# Shaping a minibinder against a polyketide cyclase family protein

Our target was a protein from Actinomycetota, assigned to the polyketide cyclase/dehydrase and lipid transport family. The site was a largely hydrophobic helical stretch and a neighbouring loop.

Here is the target sequence, which may be one domain of the protein: MAWYDLQTAFTLDAPSERVFAVLVEPYDFLAGWDRVSDVEQLVAGDVDGVGAVHRGTVRAALPYTLTWQMTTVRAEWPCLLEWEARGDLEGHGLWRMWDDGEQTAIRFRWQVRTTPAWMNLLAPIGRPVLRWSHDRAMSAGACALADYLGASVSDVSAW

And here is the starting binder, 75 residues long: DDLFQFDPDTTAAEVVERFRRLLRTPEFREAVRNSPGGEAFFAKLERLAEENPDMSADEFLARGQELADEIFFNN

Folding the sequences together gives this model.
Amino acid sequence: MAWYDLQTAFTLDAPSERVFAVLVEPYDFLAGWDRVSDVEQLVAGDVDGVGAVHRGTVRAALPYTLTWQMTTVRAEWPCLLEWEARGDLEGHGLWRMWDDGEQTAIRFRWQVRTTPAWMNLLAPIGRPVLRWSHDRAMSAGACALADYLGASVSDVSAW
Amino acid sequence: DDLFQFDPDTTAAEVVERFRRLLRTPEFREAVRNSPGGEAFFAKLERLAEENPDMSADEFLARGQELADEIFFNN
């Protein structure tokens, strides 16, 4: 089993309330993003968005796709959102947002394992490539989120 | 398209060919060259498929994992 612990940070010139609202109800955003297909809400969440289940297929920068479900397991308006993943990726994603009144600093931590046997077979060699592919996807996603919000993105970094 | 959508009829030879296409990407080619044992590993995967032309993808991946464990881990 190959485990990954990946972090991305970026800044949007939008209020954290708007960022949170997109991430907690992500269907319209994901359905419009050209790297994601077959987007479906399987389960609606409660009034805070907890329990919502979304599924989508993500096209990597490389010639393969990954499909998994994201369940919202924790939501603390407007600064924290936690997802649990099942499918081709299994684990947890944690969004944290800090708003200073003009911009929102955002950090996403992705702690997952890959489940496809071919990915686990290649993991001893491919870990840097999979990290690179993830970081490219998150950078593109940060830009797509900014565009969706009518905002600008800056300070994109990953470790 | 997605190289790694396998159906029940996908063979070891087809899996190896899809790995070769992945290796044509600069990122994976560089990763193999920088990994001790990486080139030997892929040579062994190719030989496994050549010696077992009717082997299913599932069996190939399972036996491939045994080779990876031998090359990359002390088991």

All structures and binding changes here were predicted by computation, and none was confirmed by measurement.

The target's helical stretch ran from A117 to W132, and its loop from A61 to T65. The binder met them with its four helices and its loops. A script chose the edits, making each variant from the best design so far, which I'll call the incumbent.

## The target's helical stretch and the binder's helices 2 and 4

We began with A68Q, and with that edit made, the binder was predicted to bind better. The alanine, on binder helix 4, had only grazed target L121. Glutamine hydrogen-bonded to the backbone of target N120 and L121 and packed against P124. Its amide probably suited the spot because even hydrophobic residues offer polar backbone atoms. Contacts shifted elsewhere too, with binder S35 gaining a hydrogen bond to the target's P124 backbone and binder D2 loosening its hold on target T65. This variant became the incumbent.

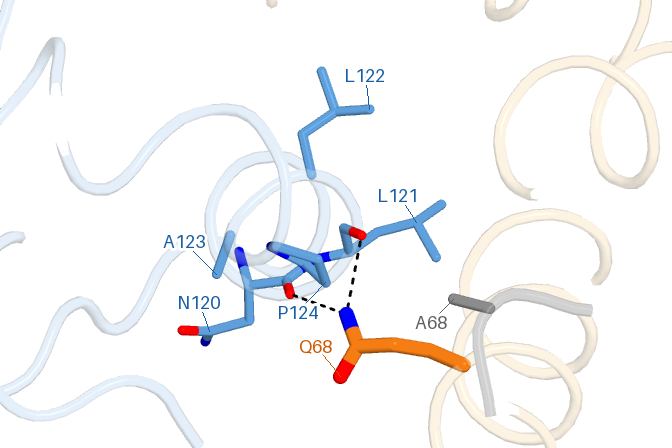
Binder edit A68Q is shown beside target N120 through P124, with the old side chain in gray, the new one in orange and the target's residues in blue. Dashes in these pictures mark polar contacts in a single prediction; the discussion ignores those that don't recur across predictions.

After T25V, F28W, S35I and F42W together, the model showed a gain in affinity. On binder helix 2, F28 had packed on target L62, G126 and V129; tryptophan gave up L62, kept the others and added L122 and I125. A broader ring plausibly covered more of this greasy surface. The binder's V25, I35 and W42 made only light contacts, and I35 gave up the serine's hydrogen bond. No edit could take the credit alone, and all four were carried forward.

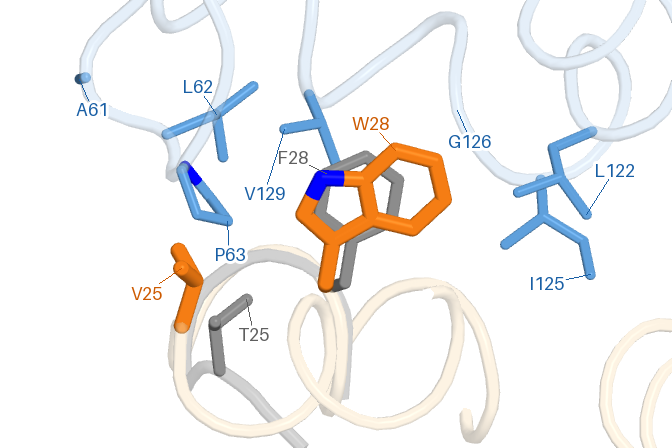
Binder edits F28W and T25V are shown with target A61, L62, P63, L122, I125, G126 and V129.

The variant with L3F, E27D, W28G and I35L was expected to bind far less tightly than the incumbent. The model could not place it reliably, so there were no new contacts to read. I would suspect W28G, since glycine removes the ring that lay across target L122 to V129 and also tends to weaken a helix, but that remained an inference.

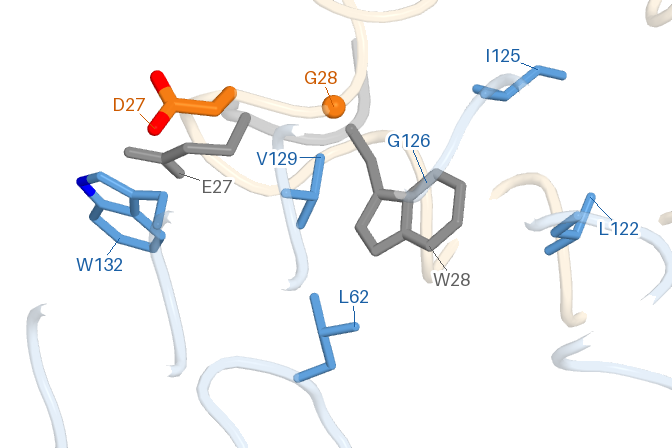
Binder edits W28G and E27D are shown with target L62, L122, I125, G126, V129 and W132.

## The target's loop and the surface around W118

Next came L22H, and predicted affinity went sharply down. Leucine, on binder helix 1, had packed against target P63 and Y64, whereas histidine kept only P63. Those proline and tyrosine rings may have favored a compact, nonpolar neighbour over a polar ring.

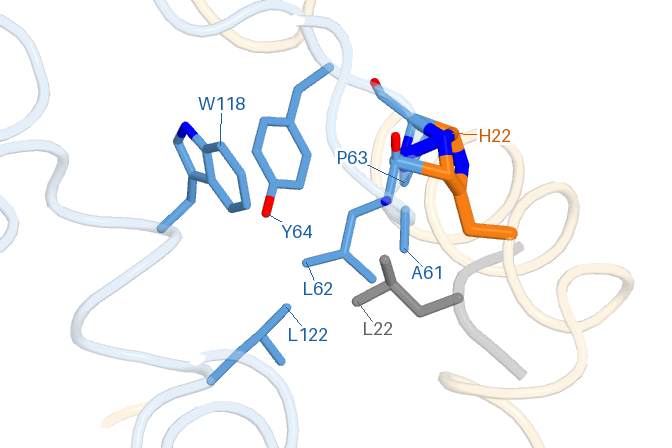
Binder edit L22H is shown with target A61 through Y64, W118 and L122.

When Q5H, V25I, W28F and F41Y were modeled, the complex was destabilized. Binder position 5 had no steady contact either way, and I25 settled against target L62. Shrinking binder W28 to phenylalanine lost the packing on target L122 and G126. On binder helix 3, Y41 kept target I125 but traded packing on L121 for a hydrogen bond to its backbone. Lost hydrophobic coverage could explain the result, although the edits could not be separated.

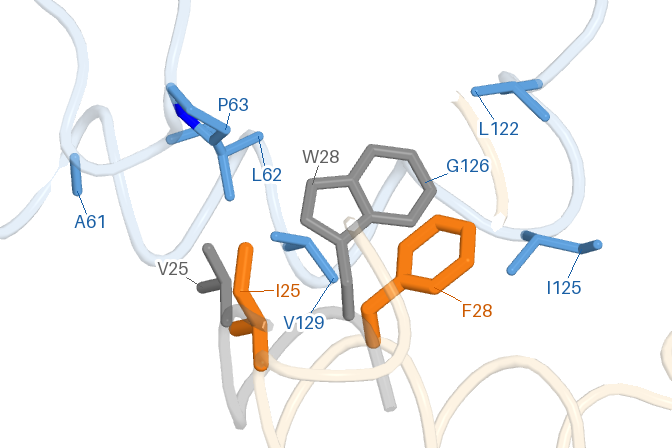
Binder edits W28F and V25I are shown with target A61, L62, P63, L122, I125, G126 and V129.

Judged against the incumbent, F4M conferred essentially no change in predicted binding. In the binder's opening loop, methionine packed on target Y64 and W118 just as phenylalanine had, and binder L3 regained packing and a backbone hydrogen bond with target P63. An aromatic ring was apparently not required here. With no clear gain, the incumbent kept F4.

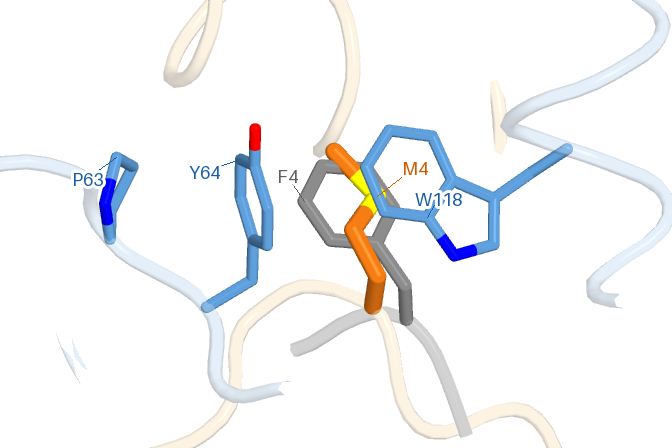
Binder edit F4M is shown with target P63, Y64 and W118.

With F4N, E27S, I35L and L61V in place, the binder was predicted to bind worse. Asparagine lost the contacts with target Y64 and W118, and serine only brushed target V129 and W132, where glutamate had packed. On binder helix 4, V61 rested on target A117 instead of W118. Binder L35 packed more firmly on target P124 and I125, but that perhaps could not offset the shorter side chains elsewhere.

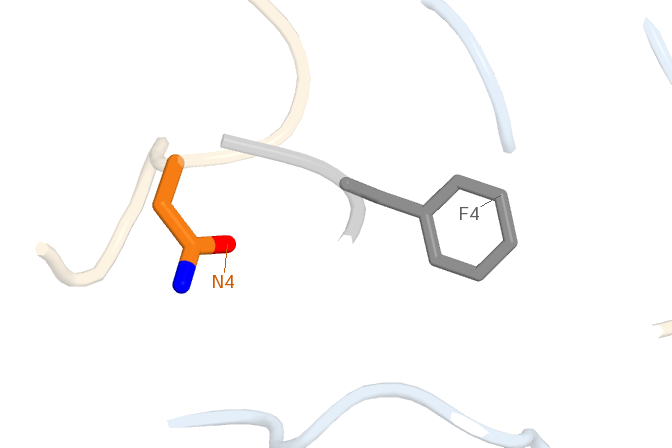
Binder edit F4N is shown with the old binder laid onto the new pose, and no target residue is close enough to be drawn.

After F19I and V25K, the binder showed a large loss in computed affinity. F19, on binder helix 1, had spanned target W118, L121 and L122, while isoleucine reached only L122. Lysine at binder position 25 packed on target P63, bringing a charge to a nonpolar spot. Losing the ring's reach seemed a likely cause, but the lysine may have shared the blame.

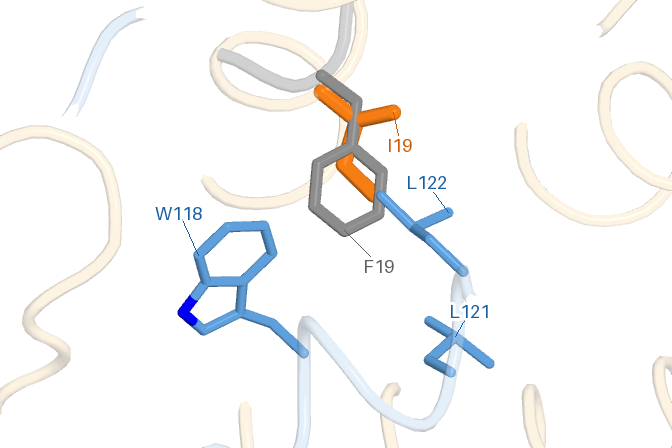
Binder edit F19I is shown with target W118, L121 and L122.

The F4K variant was expected to bind about as well as the incumbent, and was not adopted. Lysine left target Y64 and W118 altogether and just grazed target T67. Together with the methionine result, this suggested that the packing at binder position 4 contributed little. A contact can be present in a structure without carrying much weight.

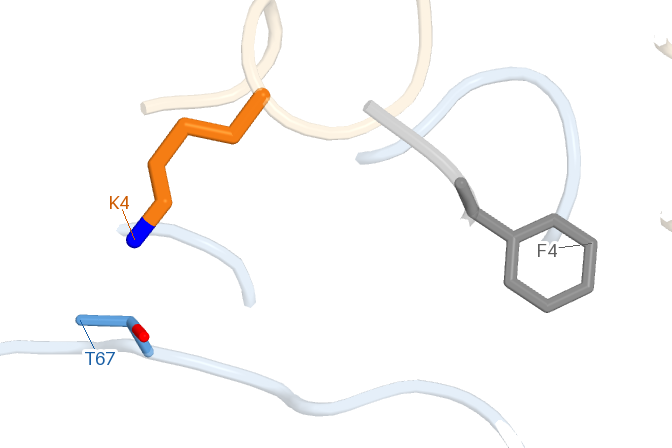
Binder edit F4K is shown near target T67, with the old binder laid onto the new pose.

## Around the target's L121

Then came G64M, for which predicted affinity dropped steeply. This glycine, on binder helix 4, had been in slight contact with target L121. With methionine there, the model found no trustworthy arrangement of the complex. Glycine has no side chain and lets surfaces approach closely, so I would infer that there was no room for a long one.

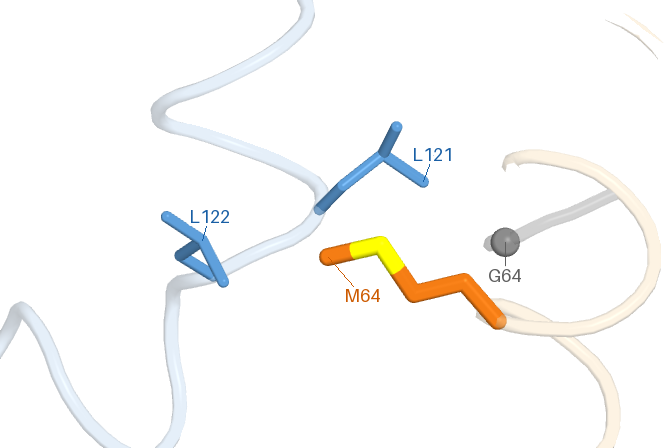
Binder edit G64M is shown with target L121 and L122.

When F41A was modeled, the complex was strongly destabilized. The phenylalanine, on binder helix 3, had packed against target L121 and I125, and alanine held neither. Small gains elsewhere, including a hydrogen bond from binder Q65 to the target's L121 backbone, did not compensate. Because this edit came alone, it was good evidence for the ring, which probably filled hydrophobic space between those target side chains.

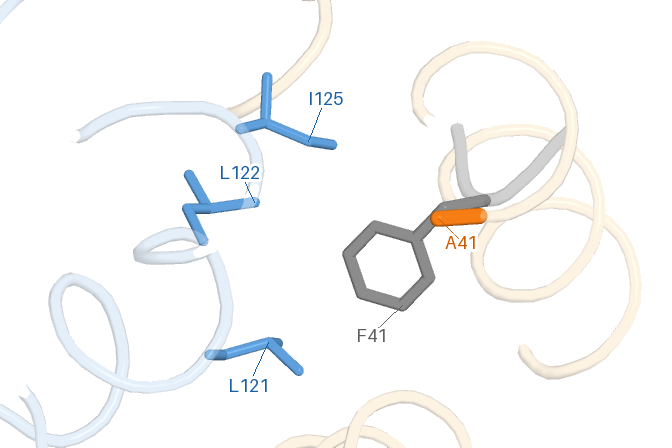
Binder edit F41A is shown with target L121, L122 and I125.

Compared with the incumbent, F41L with Q68W conferred greatly diminished predicted binding. No dependable model of the complex emerged. Leucine shrank the side chain that had met target L121 and I125, while tryptophan replaced the amide that had bonded to the target's N120 and L121 backbone. Either could have been costly.

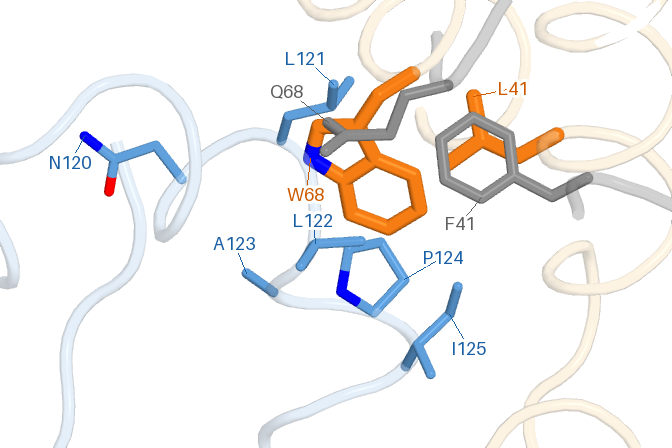
Binder edits Q68W and F41L are shown with target N120 through I125.

Once R21M, F41R, L45W and F72A were made, the binder was predicted to bind far worse. Binder position 21 lost a faint touch on target P63, and A72 lost the phenylalanine's packing on target P124. Binder R41 moved off target L121, lying against P124 and I125. On binder helix 3, L45 had packed on target L121, and tryptophan added L122 and I125, yet binder Q68 lost its bond to target N120. Perhaps a charge and extra bulk unsettled this hydrophobic patch.

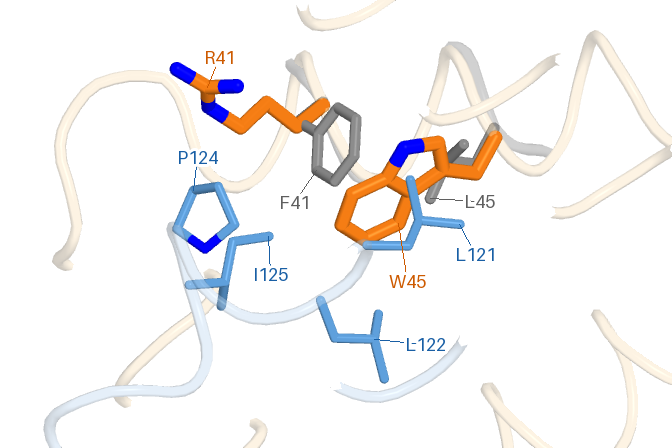
Binder edits F41R and L45W are shown with target L121, L122, P124 and I125.

## Where the target's loop meets its helical stretch

After L22Y, the model showed a large loss in affinity. Tyrosine kept the leucine's contacts with target P63 and Y64 and added W118 and L122, while binder F4 lost target Y64. The added contacts did not explain the result. Since histidine had also fared badly, my reading was that this position suited leucine's shape and nonpolar surface better than a ring bearing polar atoms.

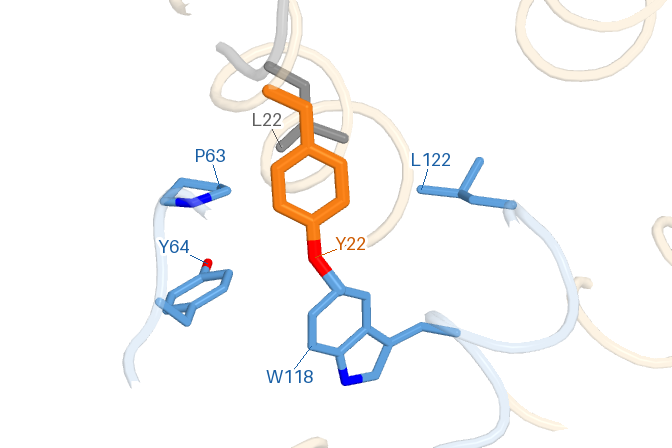
Binder edit L22Y is shown with target P63, Y64, W118 and L122.

The variant carrying L3I, F4Y, L45T and Q65M was expected to bind much less tightly. Binder I3 lost a light touch on target P63, and Y4 kept target Y64 but not W118. Binder M65 packed on target L121, which glutamine had only brushed, while T45 lost the leucine's packing on that same residue. Given the tolerance at position 4, the small, polar threonine was a plausible culprit, though it was not isolated.

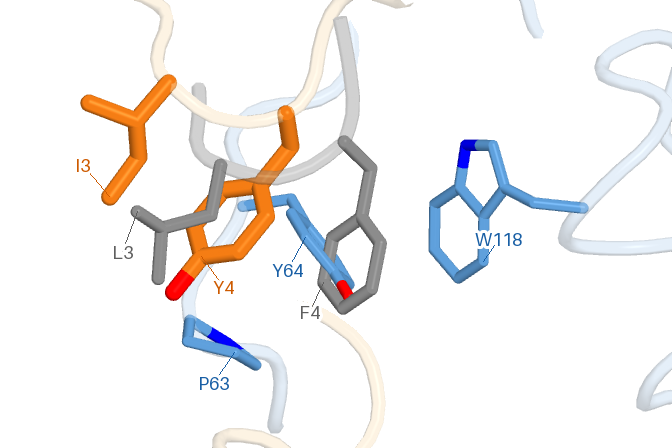
Binder edits F4Y and L3I are shown with target P63, Y64 and W118.

We then had L45D alone, and predicted affinity fell a long way. Leucine had packed on target L121; with aspartate, the binder could not be positioned with confidence. Burying a carboxylate against a hydrocarbon side chain is costly, and it may also have disturbed the binder's own packing.

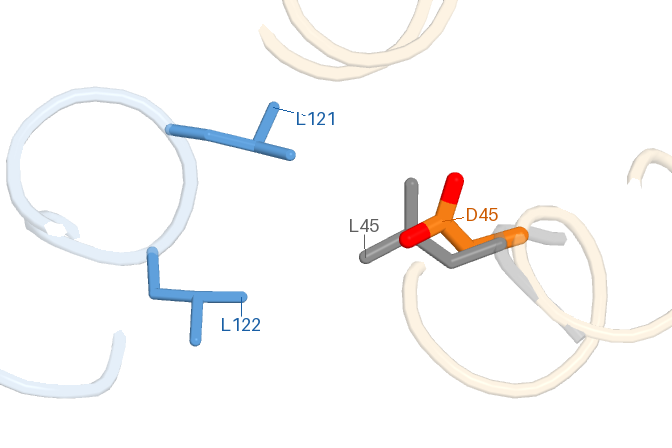
Binder edit L45D is shown with target L121 and L122, with the variant laid onto the earlier design's pose.

When L3K and F19Y were modeled, the complex was about as stable as before. Binder L3 had just grazed target P63, whereas lysine hydrogen-bonded to target T67 and formed a salt bridge with D88. Binder Y19 kept the ring's packing on target W118, L121 and L122 and added a hydrogen bond to the W118 backbone, while binder L61 lost its W118 contact. The new polar bonds may have done little more than replace bonds to water. Neither edit was kept.

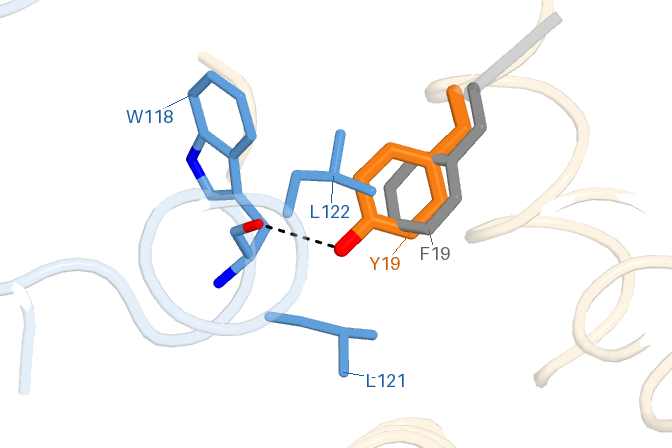
Binder edit F19Y is shown with target W118, L121 and L122.

## The rim, from the target's P124 to W132

Set against the incumbent, R24D with F73Y conferred improved predicted binding. Position 24, on binder helix 1, had no steady target contact before or after. On binder helix 4, F73 had none in the incumbent, and tyrosine only grazed target P124. These contacts did not explain the gain, which might have come from altered charge or from the binder's own stability. Both edits passed into the new incumbent.

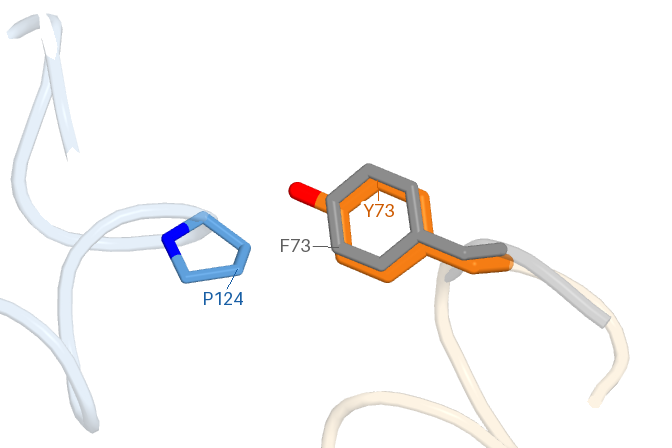
Binder edit F73Y is shown with target P124.

With E27N made, the binder was predicted to bind worse. On binder helix 2, asparagine packed on target V129 and W132 just as glutamate had, so the contacts offered no explanation. Glutamate is longer and favors helices more than asparagine, or the aspartate and serine tried earlier, which could account for the preference.

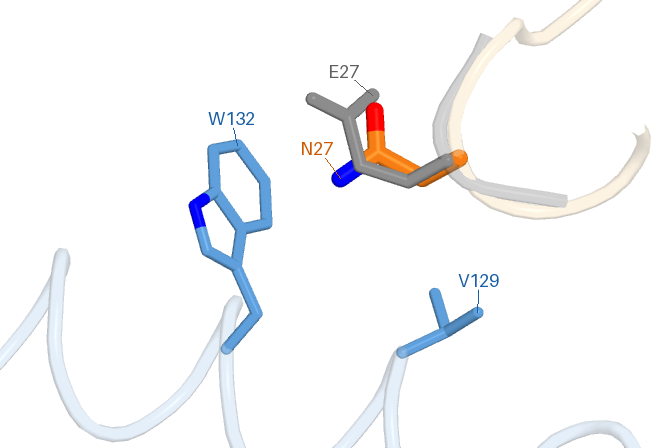
Binder edit E27N is shown with target V129 and W132.

## The whole interface

The best design overall carried R24D, T25V, F28W, S35I, F42W, A68Q and F73Y. It was predicted to bind far better than the starting binder, with a confidently modeled interface.

Here is its sequence: DDLFQFDPDTTAAEVVERFRRLLDVPEWREAVRNIPGGEAFWAKLERLAEENPDMSADEFLARGQELQDEIFYNN

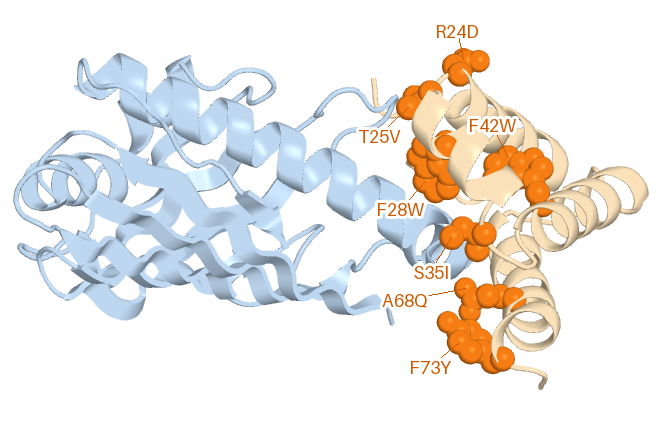
The whole final complex is shown with the target in pale blue, the binder in pale orange and the side chains that differ from the start as orange spheres.

So what did this target want from a binder? The predictions favored close hydrophobic coverage of its W118, L121, L122 and I125. The clearest evidence was for binder F41 and L45 against target L121, and binder L22 against target P63 and Y64. An aromatic ring at binder position 19 and tryptophan at 28 were also favored, although that evidence came from grouped edits.

At the edges, the predictions favored glutamine at binder position 68, bonding to the target's backbone, glutamate at 27, and glycine over a long side chain at 64. Binder position 4 tolerated both methionine and lysine. The predictions argued against a small side chain at binder position 41, an acidic one at 45 and a polar ring at 22, and against assuming that extra contacts mean tighter binding.